Interviewer: The starting design is an antibody Fv against a putative gamma-glutamylcyclotransferase from Acetobacteraceae.

Target: MRVFLYGTLLDPRVLAARAGRHGLRGVPAILPGWRRVALRGQPYPTLLRARCHSVHGLVVTLAGAPLRRLHAYEGAAYRLRPVRLRLSRGRLAALAWIAHPALAAAGSPWRTLP

Starting design: VH: EVQLVQSGAEVKKPGSSVKVSCKASGGTFDSLYSSWVRQAPGQGLEWMGGITPQVDLANYAQKFQGRVTITADESTSTAYMELSSLRSEDTAVYYCARLLESGGELTYSWGQGTLVTVSS VL: NFMLTQPHSVSESPGKTVTISCTRSSGSIRRNAVYWYQQRPGSAPTTVIYRNDFRPSGVPDRFSGSIDSSSNSASLTISGLKTEDEADYYCQSREEGSNIYVFGGGTKLTVL

Computed backbone of the complex, before any changes:
Amino acid sequence: MRVFLYGTLLDPRVLAARAGRHGLRGVPAILPGWRRVALRGQPYPTLLRARCHSVHGLVVTLAGAPLRRLHAYEGAAYRLRPVRLRLSRGRLAALAWIAHPALAAAGSPWRTLP
Amino acid sequence: EVQLVQSGAEVKKPGSSVKVSCKASGGTFDSLYSSWVRQAPGQGLEWMGGITPQVDLANYAQKFQGRVTITADESTSTAYMELSSLRSEDTAVYYCARLLESGGELTYSWGQGTLVTVSS
Amino acid sequence: NFMLTQPHSVSESPGKTVTISCTRSSGSIRRNAVYWYQQRPGSAPTTVIYRNDFRPSGVPDRFSGSIDSSSNSASLTISGLKTEDEADYYCQSREEGSNIYVFGGGTKLTVL
């Protein structure tokens, strides 16, 4: 399963620790039609649909226990939702952890590093 | 309006199991998260565990690990909690608390509670 | 692996303002959202604040939530107190980086 990372899991140490696996390699990717924002009152990011915006991140391949461990780390606020990515070599269907829009701070861009 | 209706009160013997249901009604909705909380007589609220239905992932408080199973049936909009190897200290009111989406709105609702009495 | 500490009881007169504290013993209050629940005697709990400061539909705007990172605490503030606000109040948060939740010990609010 291909998953787009755009927030705290972009730190390879956080990714390895929370997935319980070393050597997960990300490929640079762009998610058009979305913007990165903060959750309401939280230092964590989510995505909102936004025409003429894009999000830079990494795509990784995940399955089984690593995927389930990362979903537990993301918590109940997030669901895996389908997204379409652009890579240097074309387009790719993937999933991203996205919180419900009602939980997003729409006027608060997320700019902090994990 | 979303209403959470739990199954009726139960009287159980020590060593047996109980399974409590929590049905959401009053519209069409997605279940984002379902949790179970208990309250012993005269005591505070105690979190037991919860389930994220999208990935069929349940997490449990360490105290209940190995004795509790939380499941969800999305076709009937029902969450379940089963507690095994019952003891007298498991006598409590058991609540479901659920995060639901209907028509783009989020609700965080509680069921009415289910009294489980464990006695010999 | 952590505790949420609330005062055992608080009291205040109708029309006044009360603040109920919820202090986290370890991990970050800022990184782990706080929920607040009201429980009237003999009733199921209801959610009055979720994710620090969000009021569900139907909760009066005299209920507000906040966090303070420096004291690692959250607060529920109830202004314009009414006799129907007399209840037990619980805070809740999660263990750092997980889906394991813990309640505070609860606070009995008396409106005199």

How does it sit?

Designer: The structures are modelled, so every binding effect is a prediction rather than a measurement. Numbering is sequential along each chain; binder residues are marked heavy or light, and all others are the target's.

Heavy Thr52, Val55 and Leu57 gather around the target's helical His71. Heavy Gln54 lies against Arg79 and Leu80 on a strand, while heavy CDR3 reaches His100 and Leu103. The light chain covers the loop from Arg40 to Tyr44.

Interviewer: Would isoleucine in place of both heavy Thr52 and light Phe54 compromise the hold?

Designer: Unlikely; the predicted hold tightens greatly, making this the best design so far. Heavy Ile52 keeps the His71 contact with a more hydrophobic side chain. Light Ile54 still meets Arg40 and adds Leu103. Better nonpolar packing may explain the gain, though neither substitution can be credited alone.

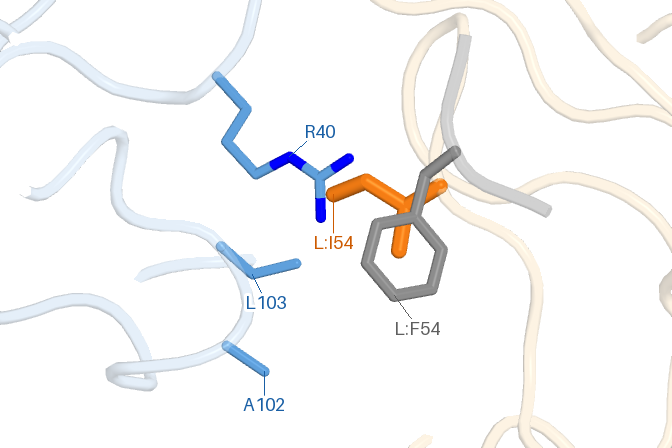
Isoleucine in place of light Phe54, near Arg40 and Leu103, with the old side chain gray, the new orange and target residues blue. The close-ups each come from a single predicted structure, whose polar contacts are dashed; the text goes by what most predictions agree on, which may be fewer bonds.

Interviewer: With glutamate in place of heavy Gln54, leucine in place of heavy Val55 and aspartate in place of heavy Glu101, would binding suffer?

Designer: Yes, predicted binding suffers, so these are dropped. Heavy Glu54 only grazes the strand, losing glutamine's hydrogen bond to the Leu80 backbone. The shorter heavy Asp101 trades an Arg81 salt bridge for a His100 hydrogen bond. Heavy Leu55 still meets His71.

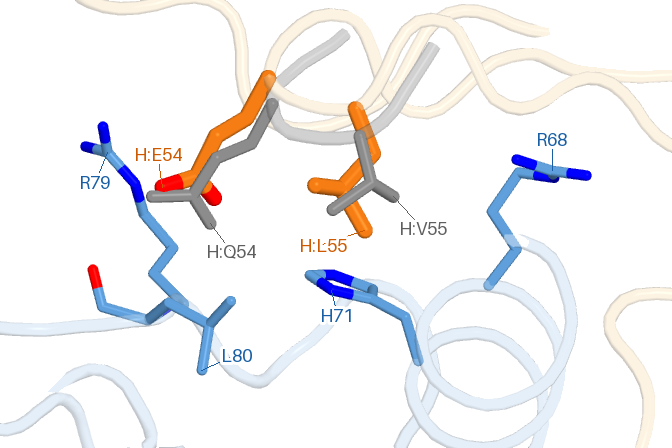
Glutamate and leucine in place of heavy Gln54 and Val55, near His71, Arg79 and Leu80.

Interviewer: What do glycine in place of heavy Leu32 and serine in place of light Asn52 do to the complex?

Designer: They weaken it sharply in the prediction, leaving no reliable placement. The original residues only brush the target, so contacts don't explain this; glycine might make its loop too flexible.

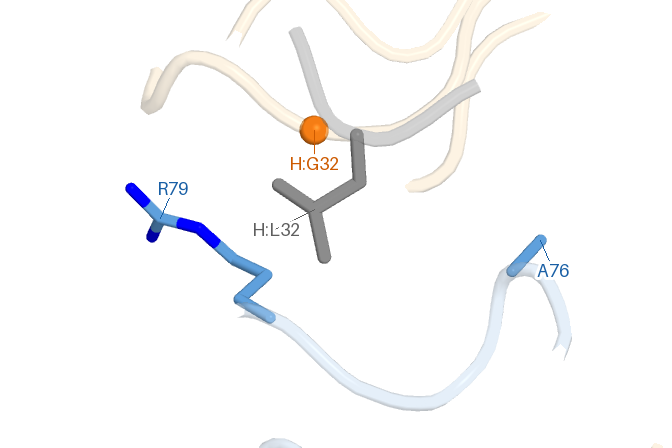
Glycine in place of heavy Leu32, near Ala76 and Arg79.

Interviewer: Take tryptophan in place of heavy Gln54, alanine in place of heavy Glu101 and glutamate in place of light Asn32. Is the effect on affinity positive, negative or null?

Designer: Positive, as computed, and all three carry forward. Heavy Trp54 gives up the backbone hydrogen bond but spans His71, Arg79 and Leu80. Heavy Ala101 loses the Arg81 salt bridge yet stays against His100, and light Glu32, like the asparagine, hardly reaches Gln42. The broad ring plausibly outweighs the lost polar bonds.

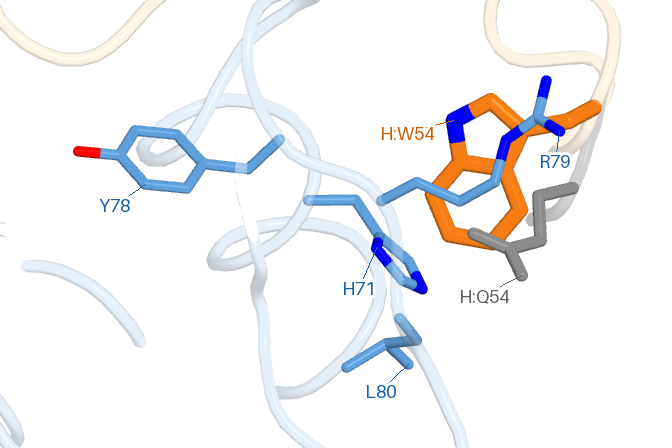
Tryptophan in place of heavy Gln54, near His71, Arg79 and Leu80.

Interviewer: Relative to the best design so far, is one with histidine in place of heavy Thr107 and methionine in place of light Arg31 tighter or looser?

Designer: Tighter, by prediction, and both are kept. Where arginine only skimmed Tyr44, light Met31 rests against Pro43 and Tyr44, and its backbone hydrogen-bonds to Gln42. A flexible nonpolar side chain probably suits those rings. Heavy position 107 makes no lasting contact either way.

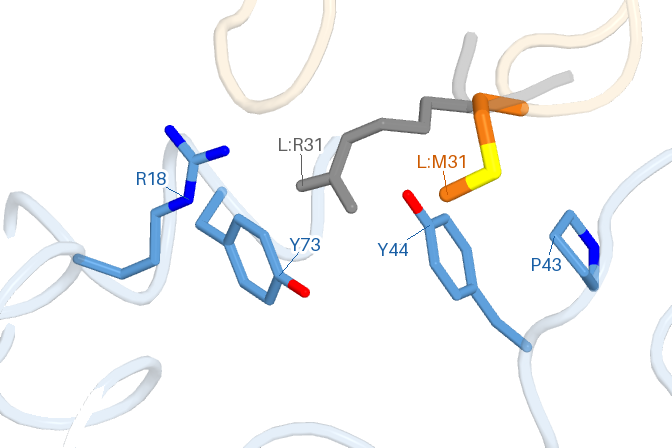
Methionine in place of light Arg31, near Pro43 and Tyr44.

Interviewer: With serine in place of heavy Ile52 and phenylalanine in place of heavy Leu100, is binding tightened or loosened?

Designer: Greatly loosened, by the look of the model, which finds no convincing arrangement. Serine probably cannot cover Gly75 and Ala76 as heavy Ile52 now does. Heavy Leu100 has no stable target contact, so any harm there may be indirect.

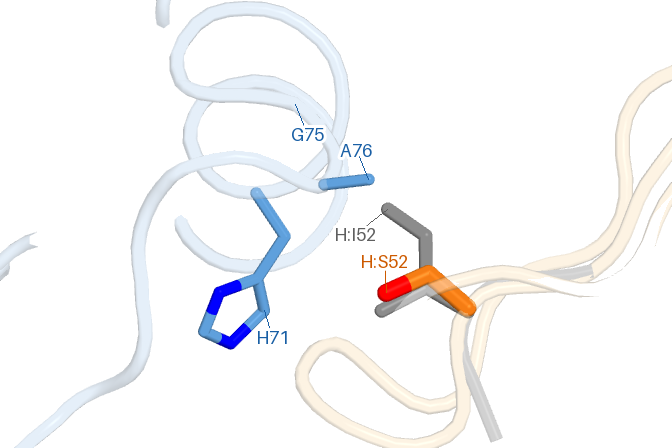
Serine in place of heavy Ile52, laid onto the earlier design's pose near Gly75 and Ala76.

Interviewer: Would methionine in place of heavy Trp54 and alanine in place of heavy Gly103 compromise the hold?

Designer: Yes, severely, the prediction says, and the binder's position becomes uncertain. Methionine lacks the flat face that lay across His71 and the strand. Alanine may disturb the loop where heavy Gly103's backbone hydrogen-bonds to His100.

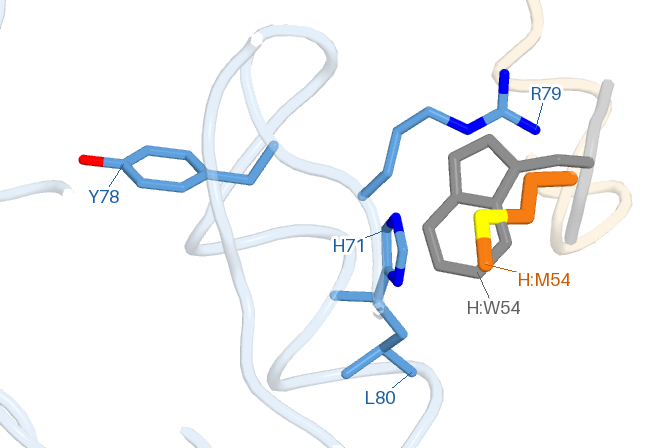
Methionine in place of heavy Trp54, near His71, Arg79 and Leu80.

Interviewer: With serine in place of heavy Ile52 and isoleucine in place of heavy Trp54, would binding suffer?

Designer: Yes, predicted binding suffers badly, with no dependable structure. Both side chains shrink, presumably thinning the packing from His71 through Leu80.

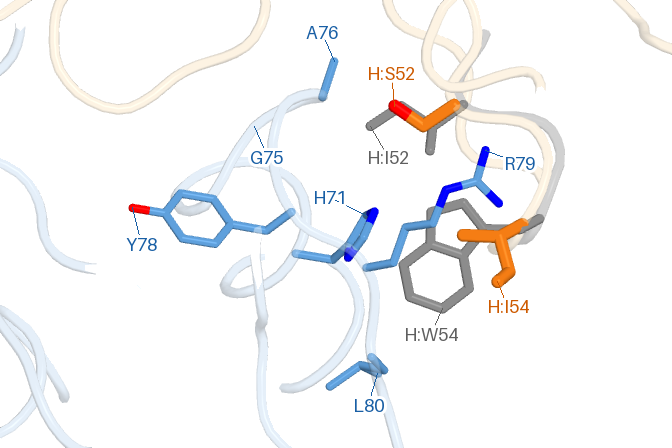
Serine and isoleucine in place of heavy Ile52 and Trp54, near His71, Ala76 and Leu80.

Interviewer: What do leucine in place of heavy Val55, isoleucine in place of heavy Leu57 and tyrosine in place of light Gly97 do to the complex?

Designer: They weaken the modelled complex greatly, and no clear binding mode emerges. The heavy pair stays hydrophobic, but altered branching may fit His71 poorly. Tyrosine could crowd Arg18, Ala72 and Tyr73, which light Gly97 just brushes.

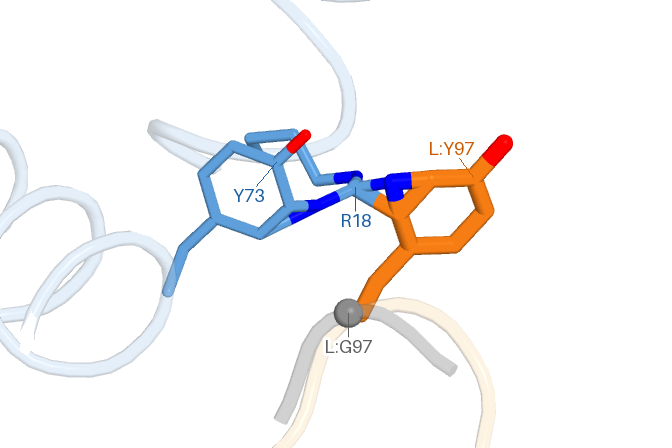
Tyrosine in place of light Gly97, near Arg18 and Tyr73.

Interviewer: Is the effect of glutamine in place of heavy Gly104 and tyrosine in place of light Arg94 positive, negative or null?

Designer: Strongly negative for predicted affinity. Light Arg94 hydrogen-bonds to the backbones of Ala72 and Tyr73, near a helix end where exposed carbonyls should suit arginine. Tyrosine bonds to Gln42 instead, while light Glu32 loses the hydrogen bond it now has there. Heavy Gln104 remains peripheral.

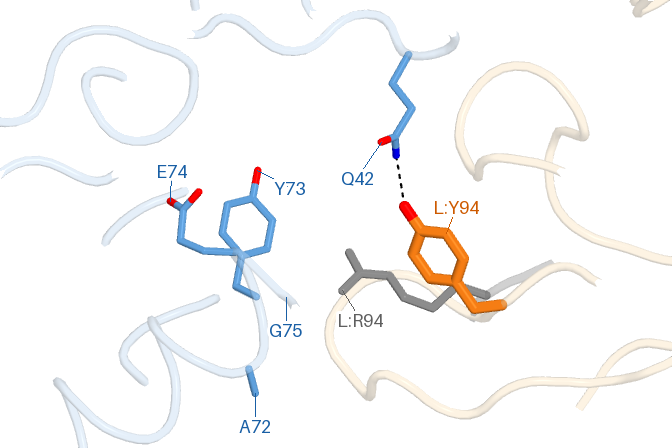
Tyrosine in place of light Arg94, near Gln42, Ala72 and Tyr73.

Interviewer: Is a design with glutamine in place of heavy Trp54 and phenylalanine in place of light Ile54 tighter or looser than the best so far?

Designer: Much looser, as modelled. Glutamine regains the Leu80 backbone bond but leaves His71, and light Phe54 meets Arg40 as isoleucine does. Hydrogen bonds to His100 and Gln42 vanish elsewhere, so the cost may be spread across the interface.

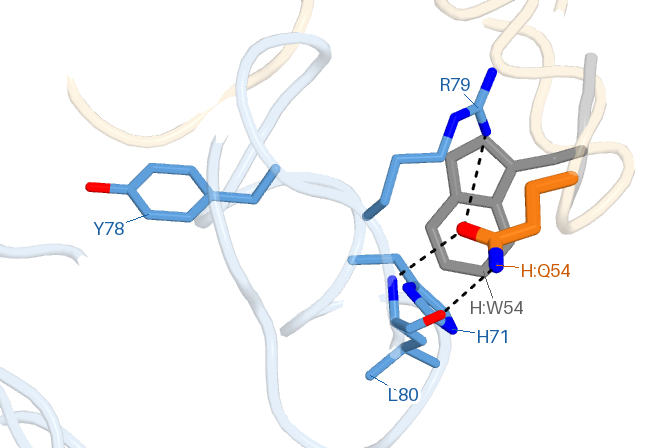
Glutamine in place of heavy Trp54, near His71, Arg79 and Leu80.

Interviewer: With tyrosine in place of heavy Trp54 and arginine in place of light Ser98, is binding tightened or loosened?

Designer: Seemingly neither, in the prediction, so the best design so far stands. Tyrosine keeps Arg79 and hydrogen-bonds to the Leu80 backbone, perhaps offsetting lost packing against His71 and Leu80. Light position 98 only grazes Ala72 either way.

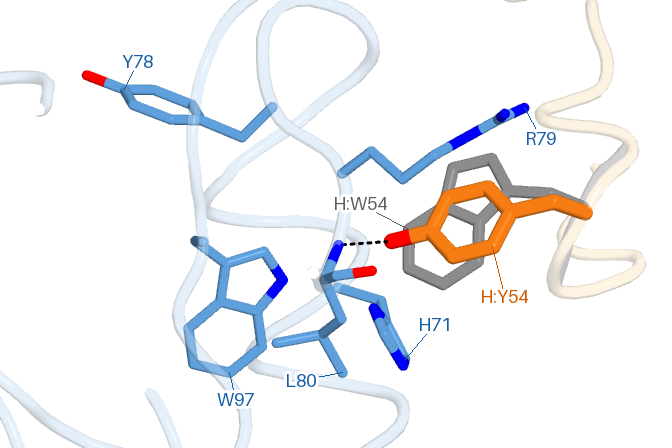
Tyrosine in place of heavy Trp54, near His71, Arg79 and Leu80.

Interviewer: Would glutamate in place of heavy Trp54 and tyrosine in place of heavy Gly104 compromise the hold?

Designer: Yes, a large loss is expected. Heavy Glu54 makes the same kinds of contact tyrosine made there, and heavy Tyr104 gains Pro101, so contacts explain little. The missing ring at heavy position 54, or the lost glycine's flexibility, may matter.

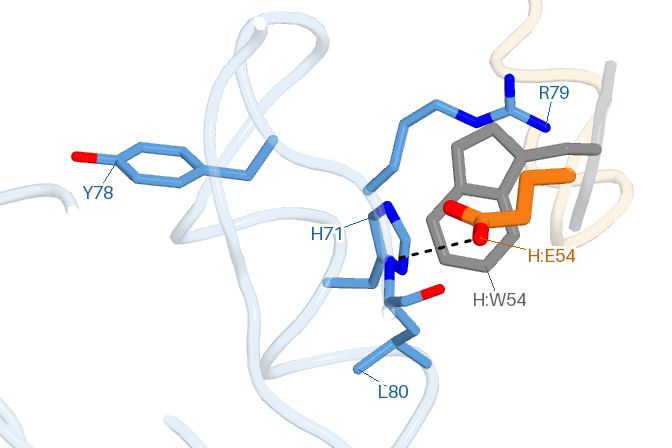
Glutamate in place of heavy Trp54, near His71, Arg79 and Leu80.

Interviewer: With valine in place of light Met31 and lysine in place of light Arg94, would binding suffer?

Designer: Yes, computed binding suffers. The shorter valine scarcely reaches Pro43 and Tyr44, and the backbone bond to Gln42 goes. Lysine loses arginine's bonds to Ala72 and Tyr73, although light Asn99 picks up Ala72. Positive charge alone seems unable to hold those contacts.

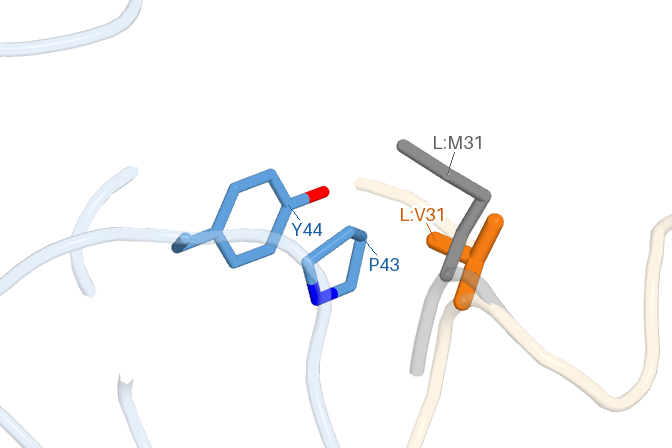
Valine in place of light Met31, near Pro43 and Tyr44.

Interviewer: What does threonine in place of both heavy Trp54 and Val55, with asparagine in place of light Glu32, do to the complex?

Designer: It is predicted to weaken it greatly. Heavy Thr54 retains only Arg79, heavy Thr55 lets go of His71, and light Asn32 loses the Gln42 hydrogen bond. New packing elsewhere apparently cannot compensate.

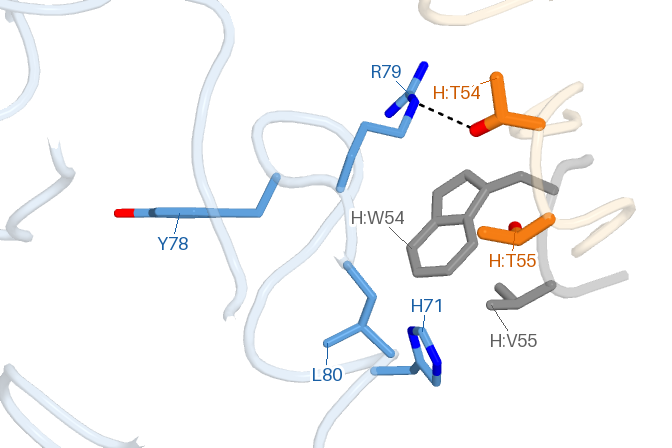
Threonine in place of heavy Trp54 and Val55, near His71, Arg79 and Leu80.

Interviewer: Is the effect of asparagine in place of heavy Leu57 and lysine in place of heavy Glu105 positive, negative or null?

Designer: Very negative, by prediction, with no trustworthy placement. Polar asparagine probably replaces leucine poorly against His71 and Ala72. Heavy Glu105 only skims His100, though reversing its charge could also contribute.

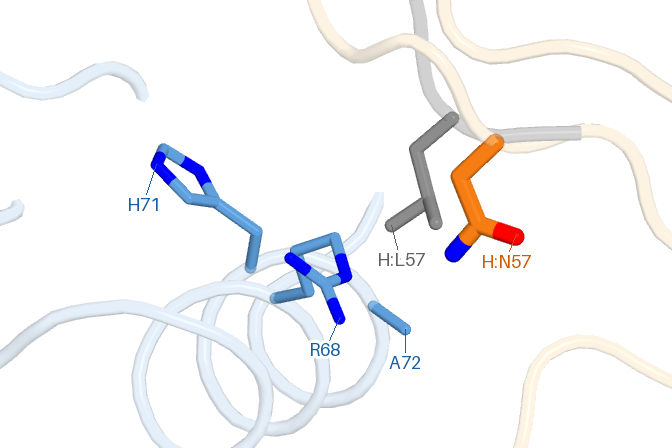
Asparagine in place of heavy Leu57, near His71 and Ala72.

Interviewer: Is a design with threonine in place of heavy Trp54 and serine in place of heavy Val55 tighter or looser than the best so far?

Designer: Far looser in the model. Both positions lose His71, and threonine also loses Leu80. With light Glu32 unchanged this time, small polar residues at this pair appear sufficient to do the damage.

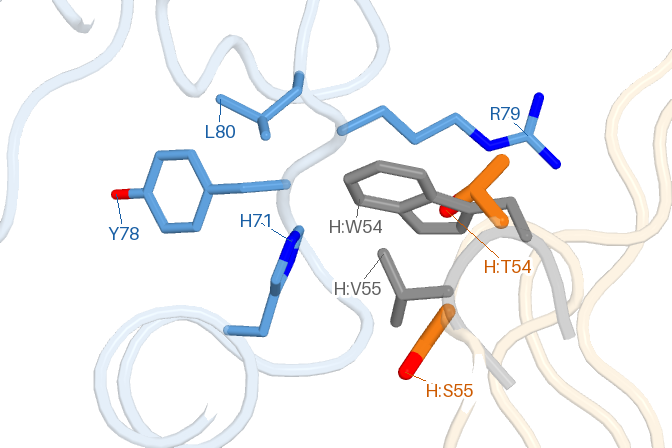
Threonine and serine in place of heavy Trp54 and Val55, near His71, Arg79 and Leu80.

Interviewer: Which design comes out best overall?

Designer: The one carrying heavy Ile52, Trp54, Ala101 and His107, with light Met31, Glu32 and Ile54. Its predicted binding is far better than the starting design's, with moderate confidence in the interface.

Final design: VH: EVQLVQSGAEVKKPGSSVKVSCKASGGTFDSLYSSWVRQAPGQGLEWMGGIIPWVDLANYAQKFQGRVTITADESTSTAYMELSSLRSEDTAVYYCARLLASGGELHYSWGQGTLVTVSS VL: NFMLTQPHSVSESPGKTVTISCTRSSGSIRMEAVYWYQQRPGSAPTTVIYRNDIRPSGVPDRFSGSIDSSSNSASLTISGLKTEDEADYYCQSREEGSNIYVFGGGTKLTVL

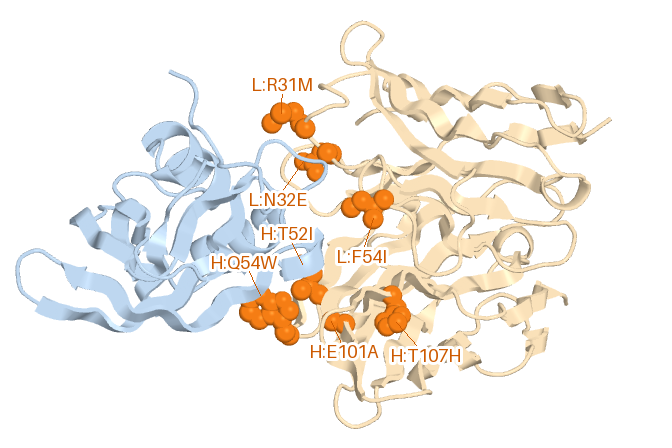
The whole final complex, target pale blue and binder pale orange, with side chains that differ from the start as orange spheres.

Interviewer: What does this target want from a binder?

Designer: The predictions favor hydrophobic cover from His71 to Leu80: heavy Ile52, Val55 and Leu57, with an aromatic ring at heavy position 54, either tryptophan or possibly tyrosine. They also favor a long nonpolar side chain at light position 31 against Pro43 and Tyr44, light Glu32 bonding to Gln42, and light Arg94 bonding to the Ala72 and Tyr73 backbones. Heavy Gly103 and Leu106 hold the patch around His100.

They argue against small or polar replacements in the heavy hydrophobic cluster, exchanging light Arg94, and enlarging the CDR3 glycines. Because the substitutions come in groups, each single-position preference remains an inference.